# Designing a minibinder against an Actinomycetes L,D-transpeptidase

The target was an L,D-transpeptidase from Actinomycetes, or possibly one domain of it.

Target sequence: MTQAELARCPAESVACVDLAAHTAWLQRDGEVLTGPVEMLPGADTFKRPPGPDSSATPTGSFHVLRKDKDGYSTEFHEPMNHAVYFAPGGIAFHEGSLTTSSNGCIHLSAADATTFFDTLRIGDGVTVF

Starting minibinder: MSKYRVWLSNGDSYDADSLEEVLEIVEEYVEDEDELVVIEFFGPDGSSNYKYMTKKEVKELVQ

Predicted starting complex, target first:
């Protein structure tokens, strides 16, 4: 992971997501604890304003809203195991396919989703760039 | 032309015209005391910004 990439995630953020690289990591006070790991974001990962039917993962500064170990999205008809919600519209990290795009959530492997769930706490900063 | 929007973690949203209405929505739909909600504040020019708040913080805005 490059110094330029690390610098894009503020030290106060605990989770970092690089949409272009399809990677995410966990850090504390700017020091990487876990990752980078593979993730798969929403179908339209190019950075542009979302439309009414957009499934792009939003960029910006977010915070963990809620956690649900055995989550389910009624809107997307999708299991969301080890879900860590962080953005408006039900956007979360959760266990999911690394080959089939989401509707804006960030899919992680089962092992990595568990690590993110166990590490992240409500209020922790999440930066997506 | 609402002044506020409350975003729930499941993706649902509710419009409100006062902070008292925002609090009513939060108290009805947000179960966990330490859970955060996202409140969208609309400006007169059509702009908006988001704030992450607990139920306690929303209550403090109403006071």
């Amino acid at each position: 992971m490059t110094q330029a990439e690390l610098a894009r995630c503020p030290a106060e953020s605990v989770a970092c997501v690089d949409l272009a690289a399809h990677t995410a990591w966990l850090q504390r006070d700017g020091e990487v604890l876990t990752g980078p790991v593979e993730m798969l974001p929403g179908a339209d990962t190019f950075k542009r304003p979302p439309g009414p039917d957009s499934s792009a993962t939003p960029t910006g500064s977010f915070h963990v809203l809620r956690k649900d170990k055995d989550g389910y999205s009624t809107e997307f008809h999708e299991p969301m195991n080890h879900a860590v919600y962080f953005a408006p519209g039900g956007i979360a990290f959760h266990e999911g396919s690394l080959t089939t795009s989401s509707n804006g959530c960030i899919h992680l492997s089962a092992a990595d989703a568990t690590t993110f769930f166990d590490t992240l706490r409500i209020g922790d900063g999440v930066t997506v760039f | 032309m609402s002044k506020y929007r409350v975003w729930l973690s499941n993706g649902d949203s509710y419009d409100a015209d006062s902070l008292e209405e925002v609090l009513e929505i939060v108290e009805e739909y947000v179960e966990d005391e330490d859970e955060l909600v996202v409140i969208e504040f609309f400006g007169p020019d059509g702009s908006s910004n988001y704030k992450y708040m607990t139920k306690k913080e929303v209550k403090e805005l109403v006071q």

All structures and binding outcomes described here were predicted by computer, and none was measured.

## The contacts with target R66 and P88

The first mutation, S9L in the binder, was expected to lower affinity for the target. In the starting design, S9 sat in a loop, where it formed a hydrogen bond with target R66 and lay against both R66 and Y85. Leucine removed the hydroxyl and added a much larger, branched side chain. The mutant could not be placed on the target with confidence, so crowding and the missing hydrogen bond were both only possible causes. The starting design remained the incumbent, the best design so far and the parent of the next mutant.

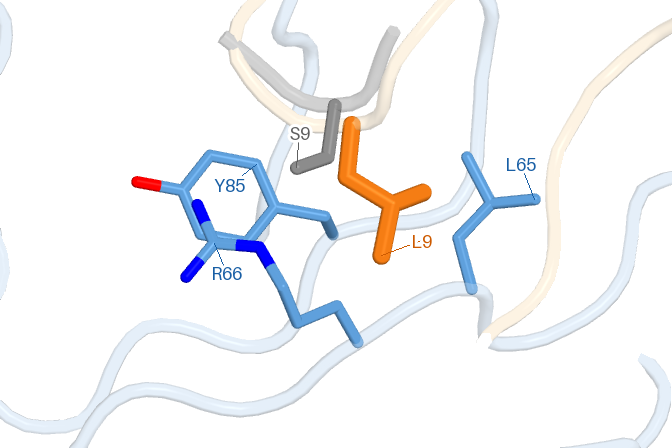
S9L, overlaid on the earlier design's pose, with the old side chain in gray, the new one in orange and target L65, R66 and Y85 in blue. Throughout, dashed lines are the polar contacts of just the one model drawn; the discussion ignores those that don't recur across predictions.

In the modelling, Y50V appeared to compromise binding. Y50, on the binder's fourth strand, had rested against P88 in a target loop, whereas the valine mutant had no reliable docking position. Valine generally suits a β-strand, so the likelier trouble was that its short side chain could not cover the proline ring as tyrosine had. The mutation was dropped.

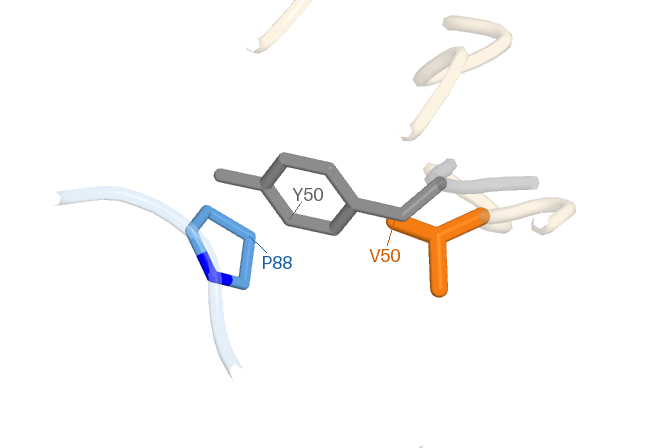
Y50V in the binder, shown with target P88.

There was reason to expect that Y50M made binding to the target stronger. Methionine met target P88 just as tyrosine had, so the contact partner alone did not explain the gain. One reading consistent with tyrosine, valine and methionine was that the site needed reach, and that a long, flexible, nonpolar chain settled against proline more comfortably than a rigid ring. The Y50M mutant became the incumbent.

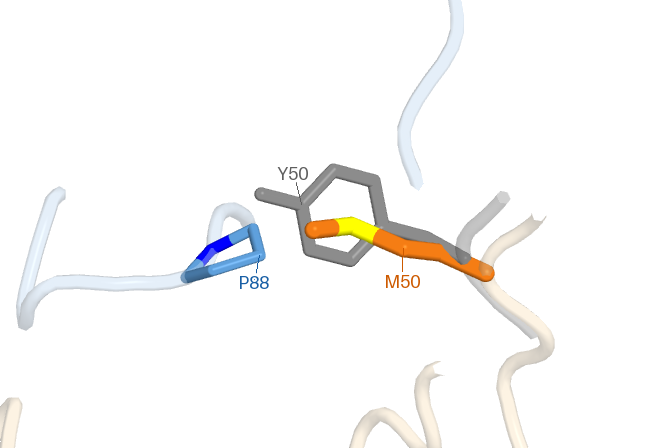
Y50M in the binder, shown with target P88.

For the P44E mutant, the predicted affinity held steady. Position 44 lay in a binder loop, and neither proline nor glutamate made a lasting contact with the target there. Trading a rigid residue for a flexible, charged one seemed to matter little away from the interface, and the incumbent kept P44.

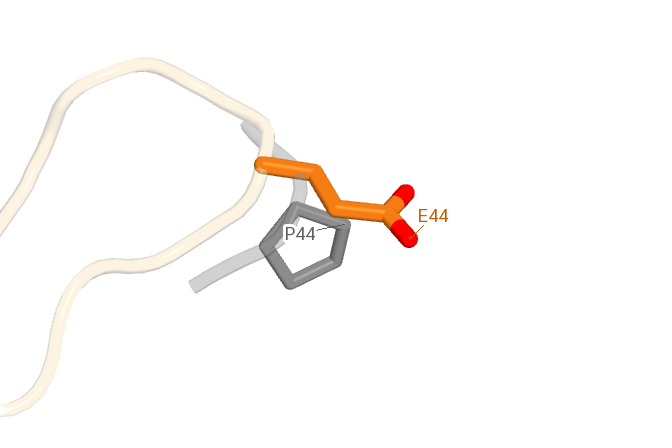
P44E in the binder, with no target residue near enough to be drawn.

## The surface around target L65, and the scaffold behind the interface

L36N in the binder was expected to lower affinity for the target sharply. The loop residue L36 had done two jobs: its side chain nestled against target L65 and I122, and its backbone formed a hydrogen bond with the backbone of L65. No dependable complex emerged for the mutant. Asparagine is close to leucine in size, but its polar amide is costly to bury against hydrocarbon side chains. Losing the nonpolar fit may also have unsettled the backbone pairing, and L36 was retained.

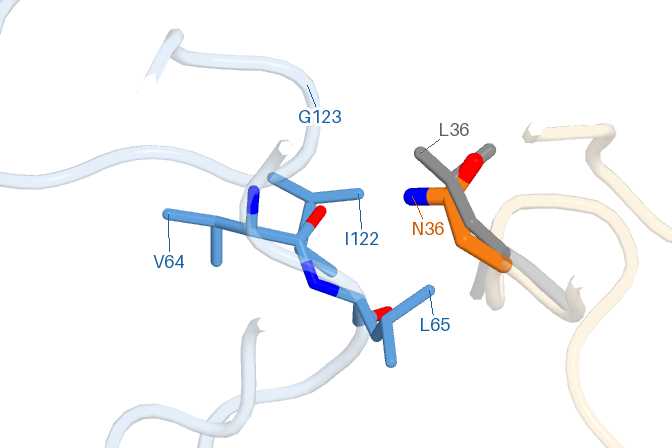
L36N, overlaid on the earlier design's pose, with target V64, L65, I122 and G123.

According to the calculations, Y52L appeared to compromise binding severely. From the binder's fourth strand, Y52 had spread across target F62, H63 and L65 and made a hydrogen bond to the backbone of target F86. With leucine, the binder's position on the target became uncertain. Leucine preserved nonpolar character but offered neither a broad, flat ring nor a hydroxyl, which suggested that hydrophobicity alone was not enough at this site. The incumbent was unchanged.

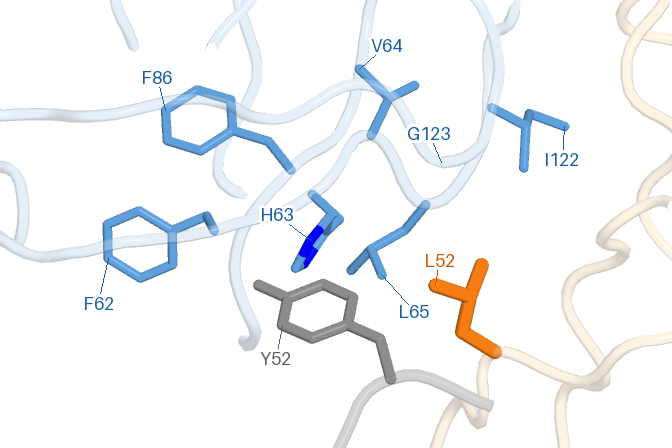
Y52L in the binder, with target F62, H63, V64, L65, F86, I122 and G123.

The predictions gave reason to expect that Y29N made binding stronger. Position 29 belonged to the binder's helix, and neither tyrosine nor asparagine engaged the target consistently, so the contacts did not explain the result. An indirect effect on the binder's fold was possible but unproven. The mutation was carried forward, giving the incumbent Y29N/Y50M.

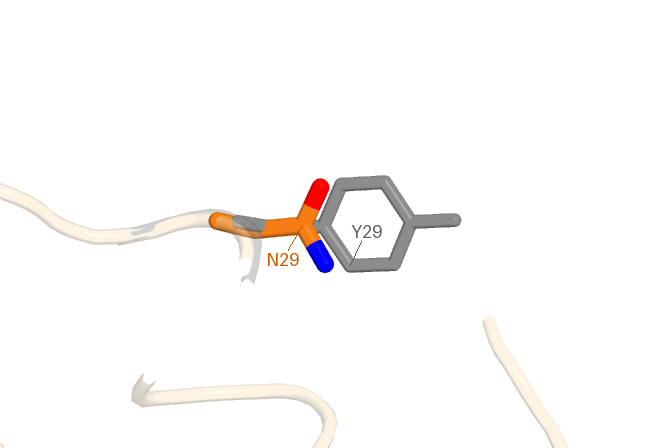
Y29N in the binder, with no target residue close enough to appear.

For the Y52R mutant, the computed affinity declined steeply. In place of tyrosine's contacts with target F62, H63, L65 and F86, there was again no trustworthy bound arrangement. Arginine had length and could donate hydrogen bonds, but it brought a positive charge and a flexible chain to a largely nonpolar surface. Taken with Y52L, this suggested that the site preferred tyrosine's combination of an aromatic ring and a well-placed hydroxyl, although neither mutant separated those features. Y52 stayed.

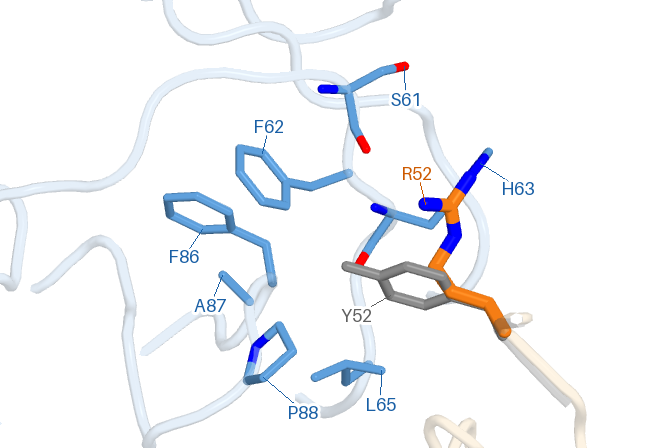
Y52R, overlaid on the earlier design's pose, with target S61, F62, H63, L65, F86, A87 and P88.

P44E, now made in the Y29N/Y50M binder, was expected to leave affinity for the target intact. As before, this loop position had no persistent partner on the target with either side chain. The change in the helix had evidently given glutamate no new role, and the mutation was not adopted.

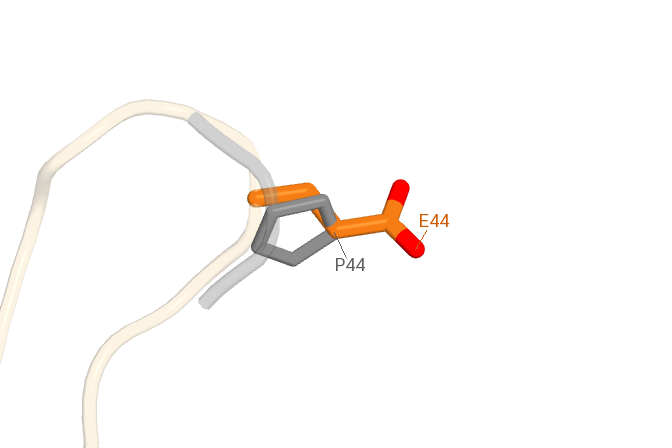
P44E in the binder, with the target too distant to be drawn.

## The loops facing target R66

In the modelling, E35W appeared to weaken binding. The binder's loop residue E35 had lain alongside target R66 and formed a salt bridge with it. Tryptophan still touched R66, and binder S9 picked up a contact with target Y85 that was present in the starting design but absent in the incumbent. The salt bridge, however, was gone. An indole ring can stack favorably on arginine, but here that kind of contact seemed a poor exchange for the charge pair, and E35 was kept.

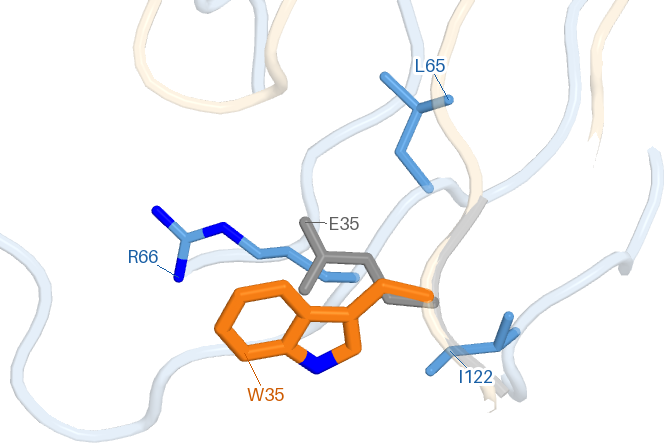
E35W in the binder, with target L65, R66 and I122.

There was reason to expect that S9A made binding to the target much stronger. In the incumbent, S9 had leaned on target R66 and hydrogen-bonded to it. Alanine gave up that bond but fitted against target L65 and Y85 as well as R66. A plausible inference was that this was a tight, mostly nonpolar niche, where a methyl group sat well and a hydroxyl did not repay the cost of shedding its water. The result also pointed to bulk as the problem with S9L, since alanine lacked the hydroxyl too. The incumbent became S9A/Y29N/Y50M.

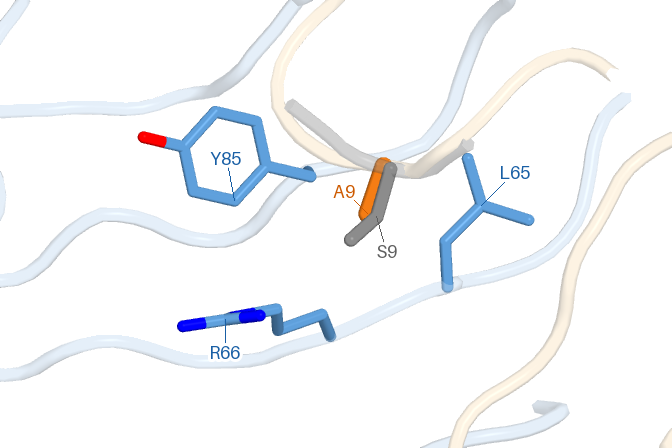
S9A in the binder, with target L65, R66 and Y85.

For the E35D mutant, the predicted affinity fell by a wide margin. Aspartate kept the negative charge but was one methylene shorter, and it held neither the salt bridge to target R66 nor any other stable contact. The changes spread beyond position 35. Binder A9 gained a backbone hydrogen bond to R66 but lost its packing against R66 and Y85, while binder L36 lost its backbone hydrogen bond with target L65. The shorter acid probably could not reach the arginine, and the wider rearrangement may explain why so conservative a mutation cost so much. The incumbent retained E35.

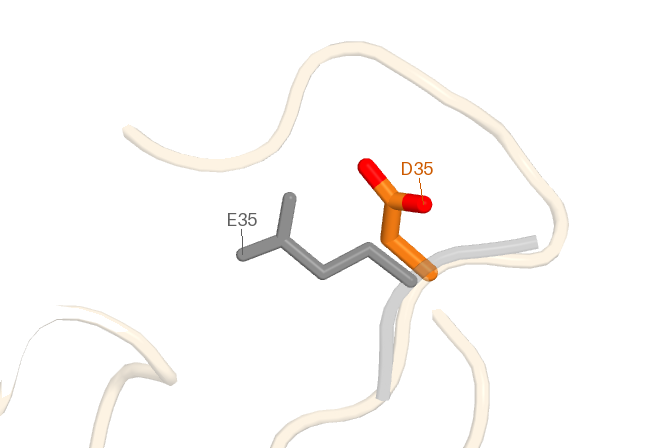
E35D, with the old binder overlaid on the new pose and no target residue near enough to be drawn.

## The periphery, and the sites beside target Y85 and I122

P44E in the S9A/Y29N/Y50M binder was expected to leave affinity essentially where it was. Neither residue at this loop position settled against the target. The mutation had now been neutral in three backgrounds, which supported the view that the site tolerated either residue. Proline was left in place.

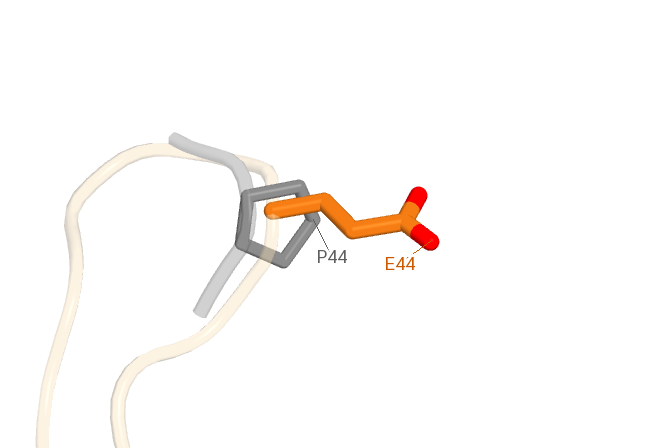
P44E in the binder, with no target residue within drawing distance.

By the calculations, E31D appeared to be neutral for binding. The binder's loop residue E31 had no regular contact with the target, and D31 acquired none. The comparison with E35D was instructive: the same shortening that was so costly at a salt bridge made little difference where the acid had no target partner to reach. The mutation was not carried forward.

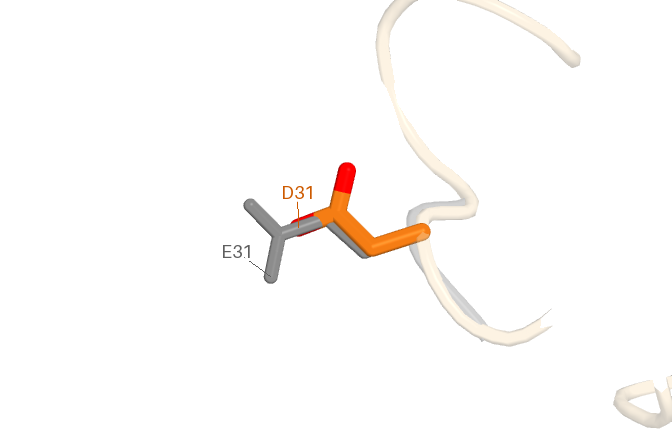
E31D in the binder, with no target residue close enough to be shown.

There was reason to expect that G43Y made binding neither stronger nor weaker. G43, on the binder's third strand, made no sustained contact with the target, and even the much larger tyrosine found none. The added ring presumably had room but nothing on the target to lie against. The incumbent kept its glycine.

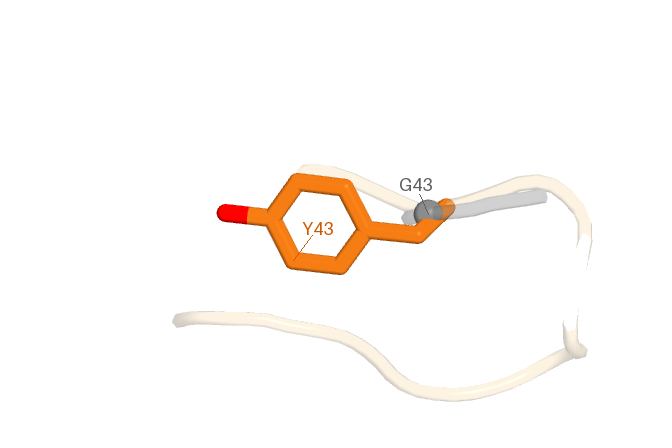
G43Y in the binder, with the target too far away to appear.

For the A9N mutant, the modelled affinity dropped sharply. A9 had been tucked against target L65, R66 and Y85, whereas the asparagine mutant could not be docked with any certainty. Asparagine was both larger and more polar, and its capacity for hydrogen bonding evidently did not compensate. All the residues tried here fitted the idea of a cramped, nonpolar niche that preferred alanine, accepted serine and had too little room for leucine or asparagine. A9 was retained.

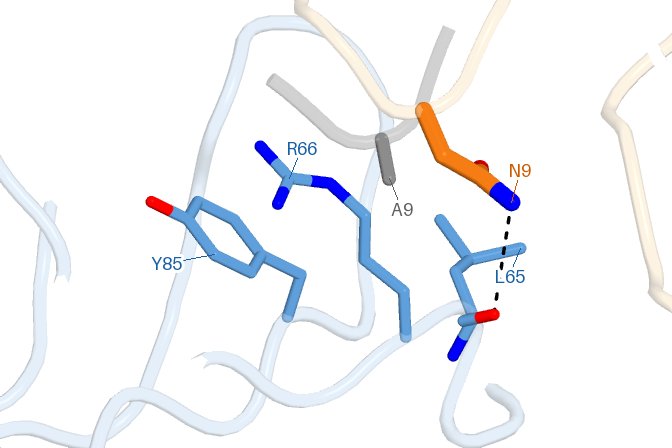
A9N in the binder, with target L65, R66 and Y85.

S18T in the binder was expected to preserve affinity for the target. This loop position formed no enduring contact with the target before or after the change. Threonine kept the hydroxyl and added only a methyl group, a modest alteration outside the binding surface. The incumbent stood.

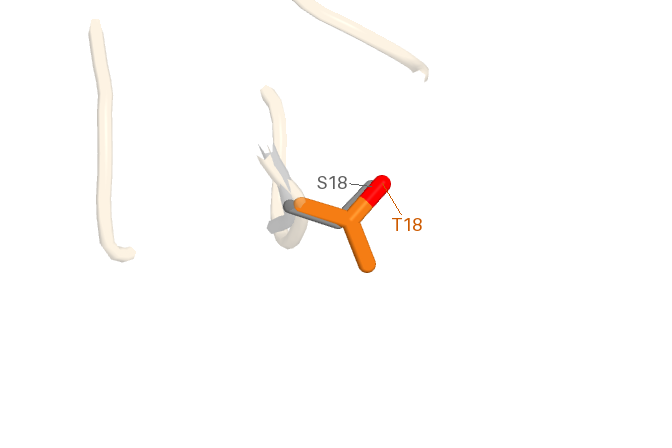
S18T in the binder, with no target residue near enough to be shown.

In the predictions, D34N appeared to have little effect on binding. Although it directly preceded E35 and L36 in the binder loop, D34 only grazed target I122, and asparagine did the same. Removing the charge while keeping the shape suggested that this acid, unlike its neighbor E35, contributed little to the interface. The mutation was set aside.

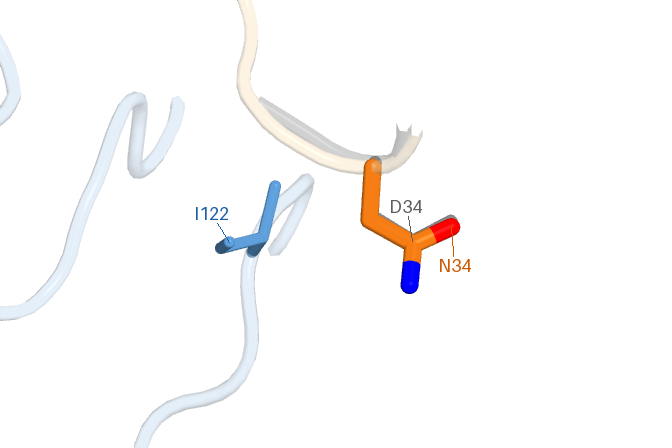
D34N in the binder, shown with target I122.

## The interface as a whole

The best design overall was S9A/Y29N/Y50M. It was predicted to bind far better than the starting design, and its interface was modelled with confidence.

Final minibinder: MSKYRVWLANGDSYDADSLEEVLEIVEENVEDEDELVVIEFFGPDGSSNMKYMTKKEVKELVQ

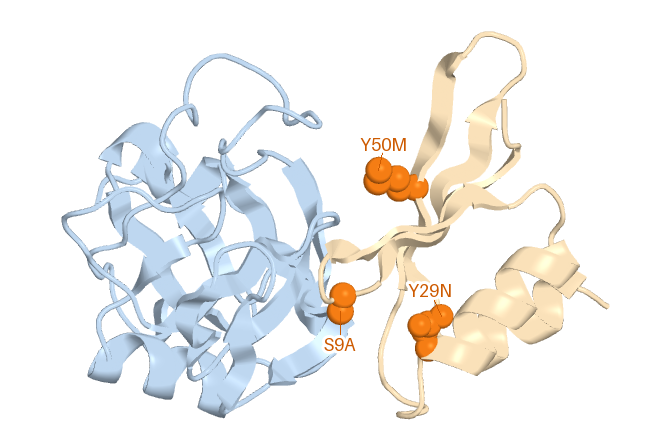
The whole final complex, with the target in pale blue, the binder in pale orange and the side chains that differ from the start as orange spheres.

The predictions favored a binder that covered the largely nonpolar surface around target L65 and P88 while pairing with exposed target backbone. Tyrosine was preferred at binder position 52, where it lay across target F62, H63 and L65 and bonded to the backbone of F86. Leucine was preferred at position 36, where it met target L65 and I122 and paired its backbone with that of L65. Against target P88, the long, flexible methionine did best of the residues tried at position 50. Binder W7 also touched P88, and binder V38 touched L65 and P88, but neither was mutated, so their preferences remained untested.

Around target R66, the predictions favored a very small nonpolar side chain at binder position 9 and, at position 35, a glutamate long enough to form the salt bridge. They argued against larger residues at 9, a shorter acid or an uncharged aromatic at 35, a polar amide at 36, a short branched residue at 50, and leucine or arginine at 52. The mutations at binder positions 18, 31, 34, 43 and 44 made little predicted difference, while asparagine at 29 helped for reasons the contacts did not reveal.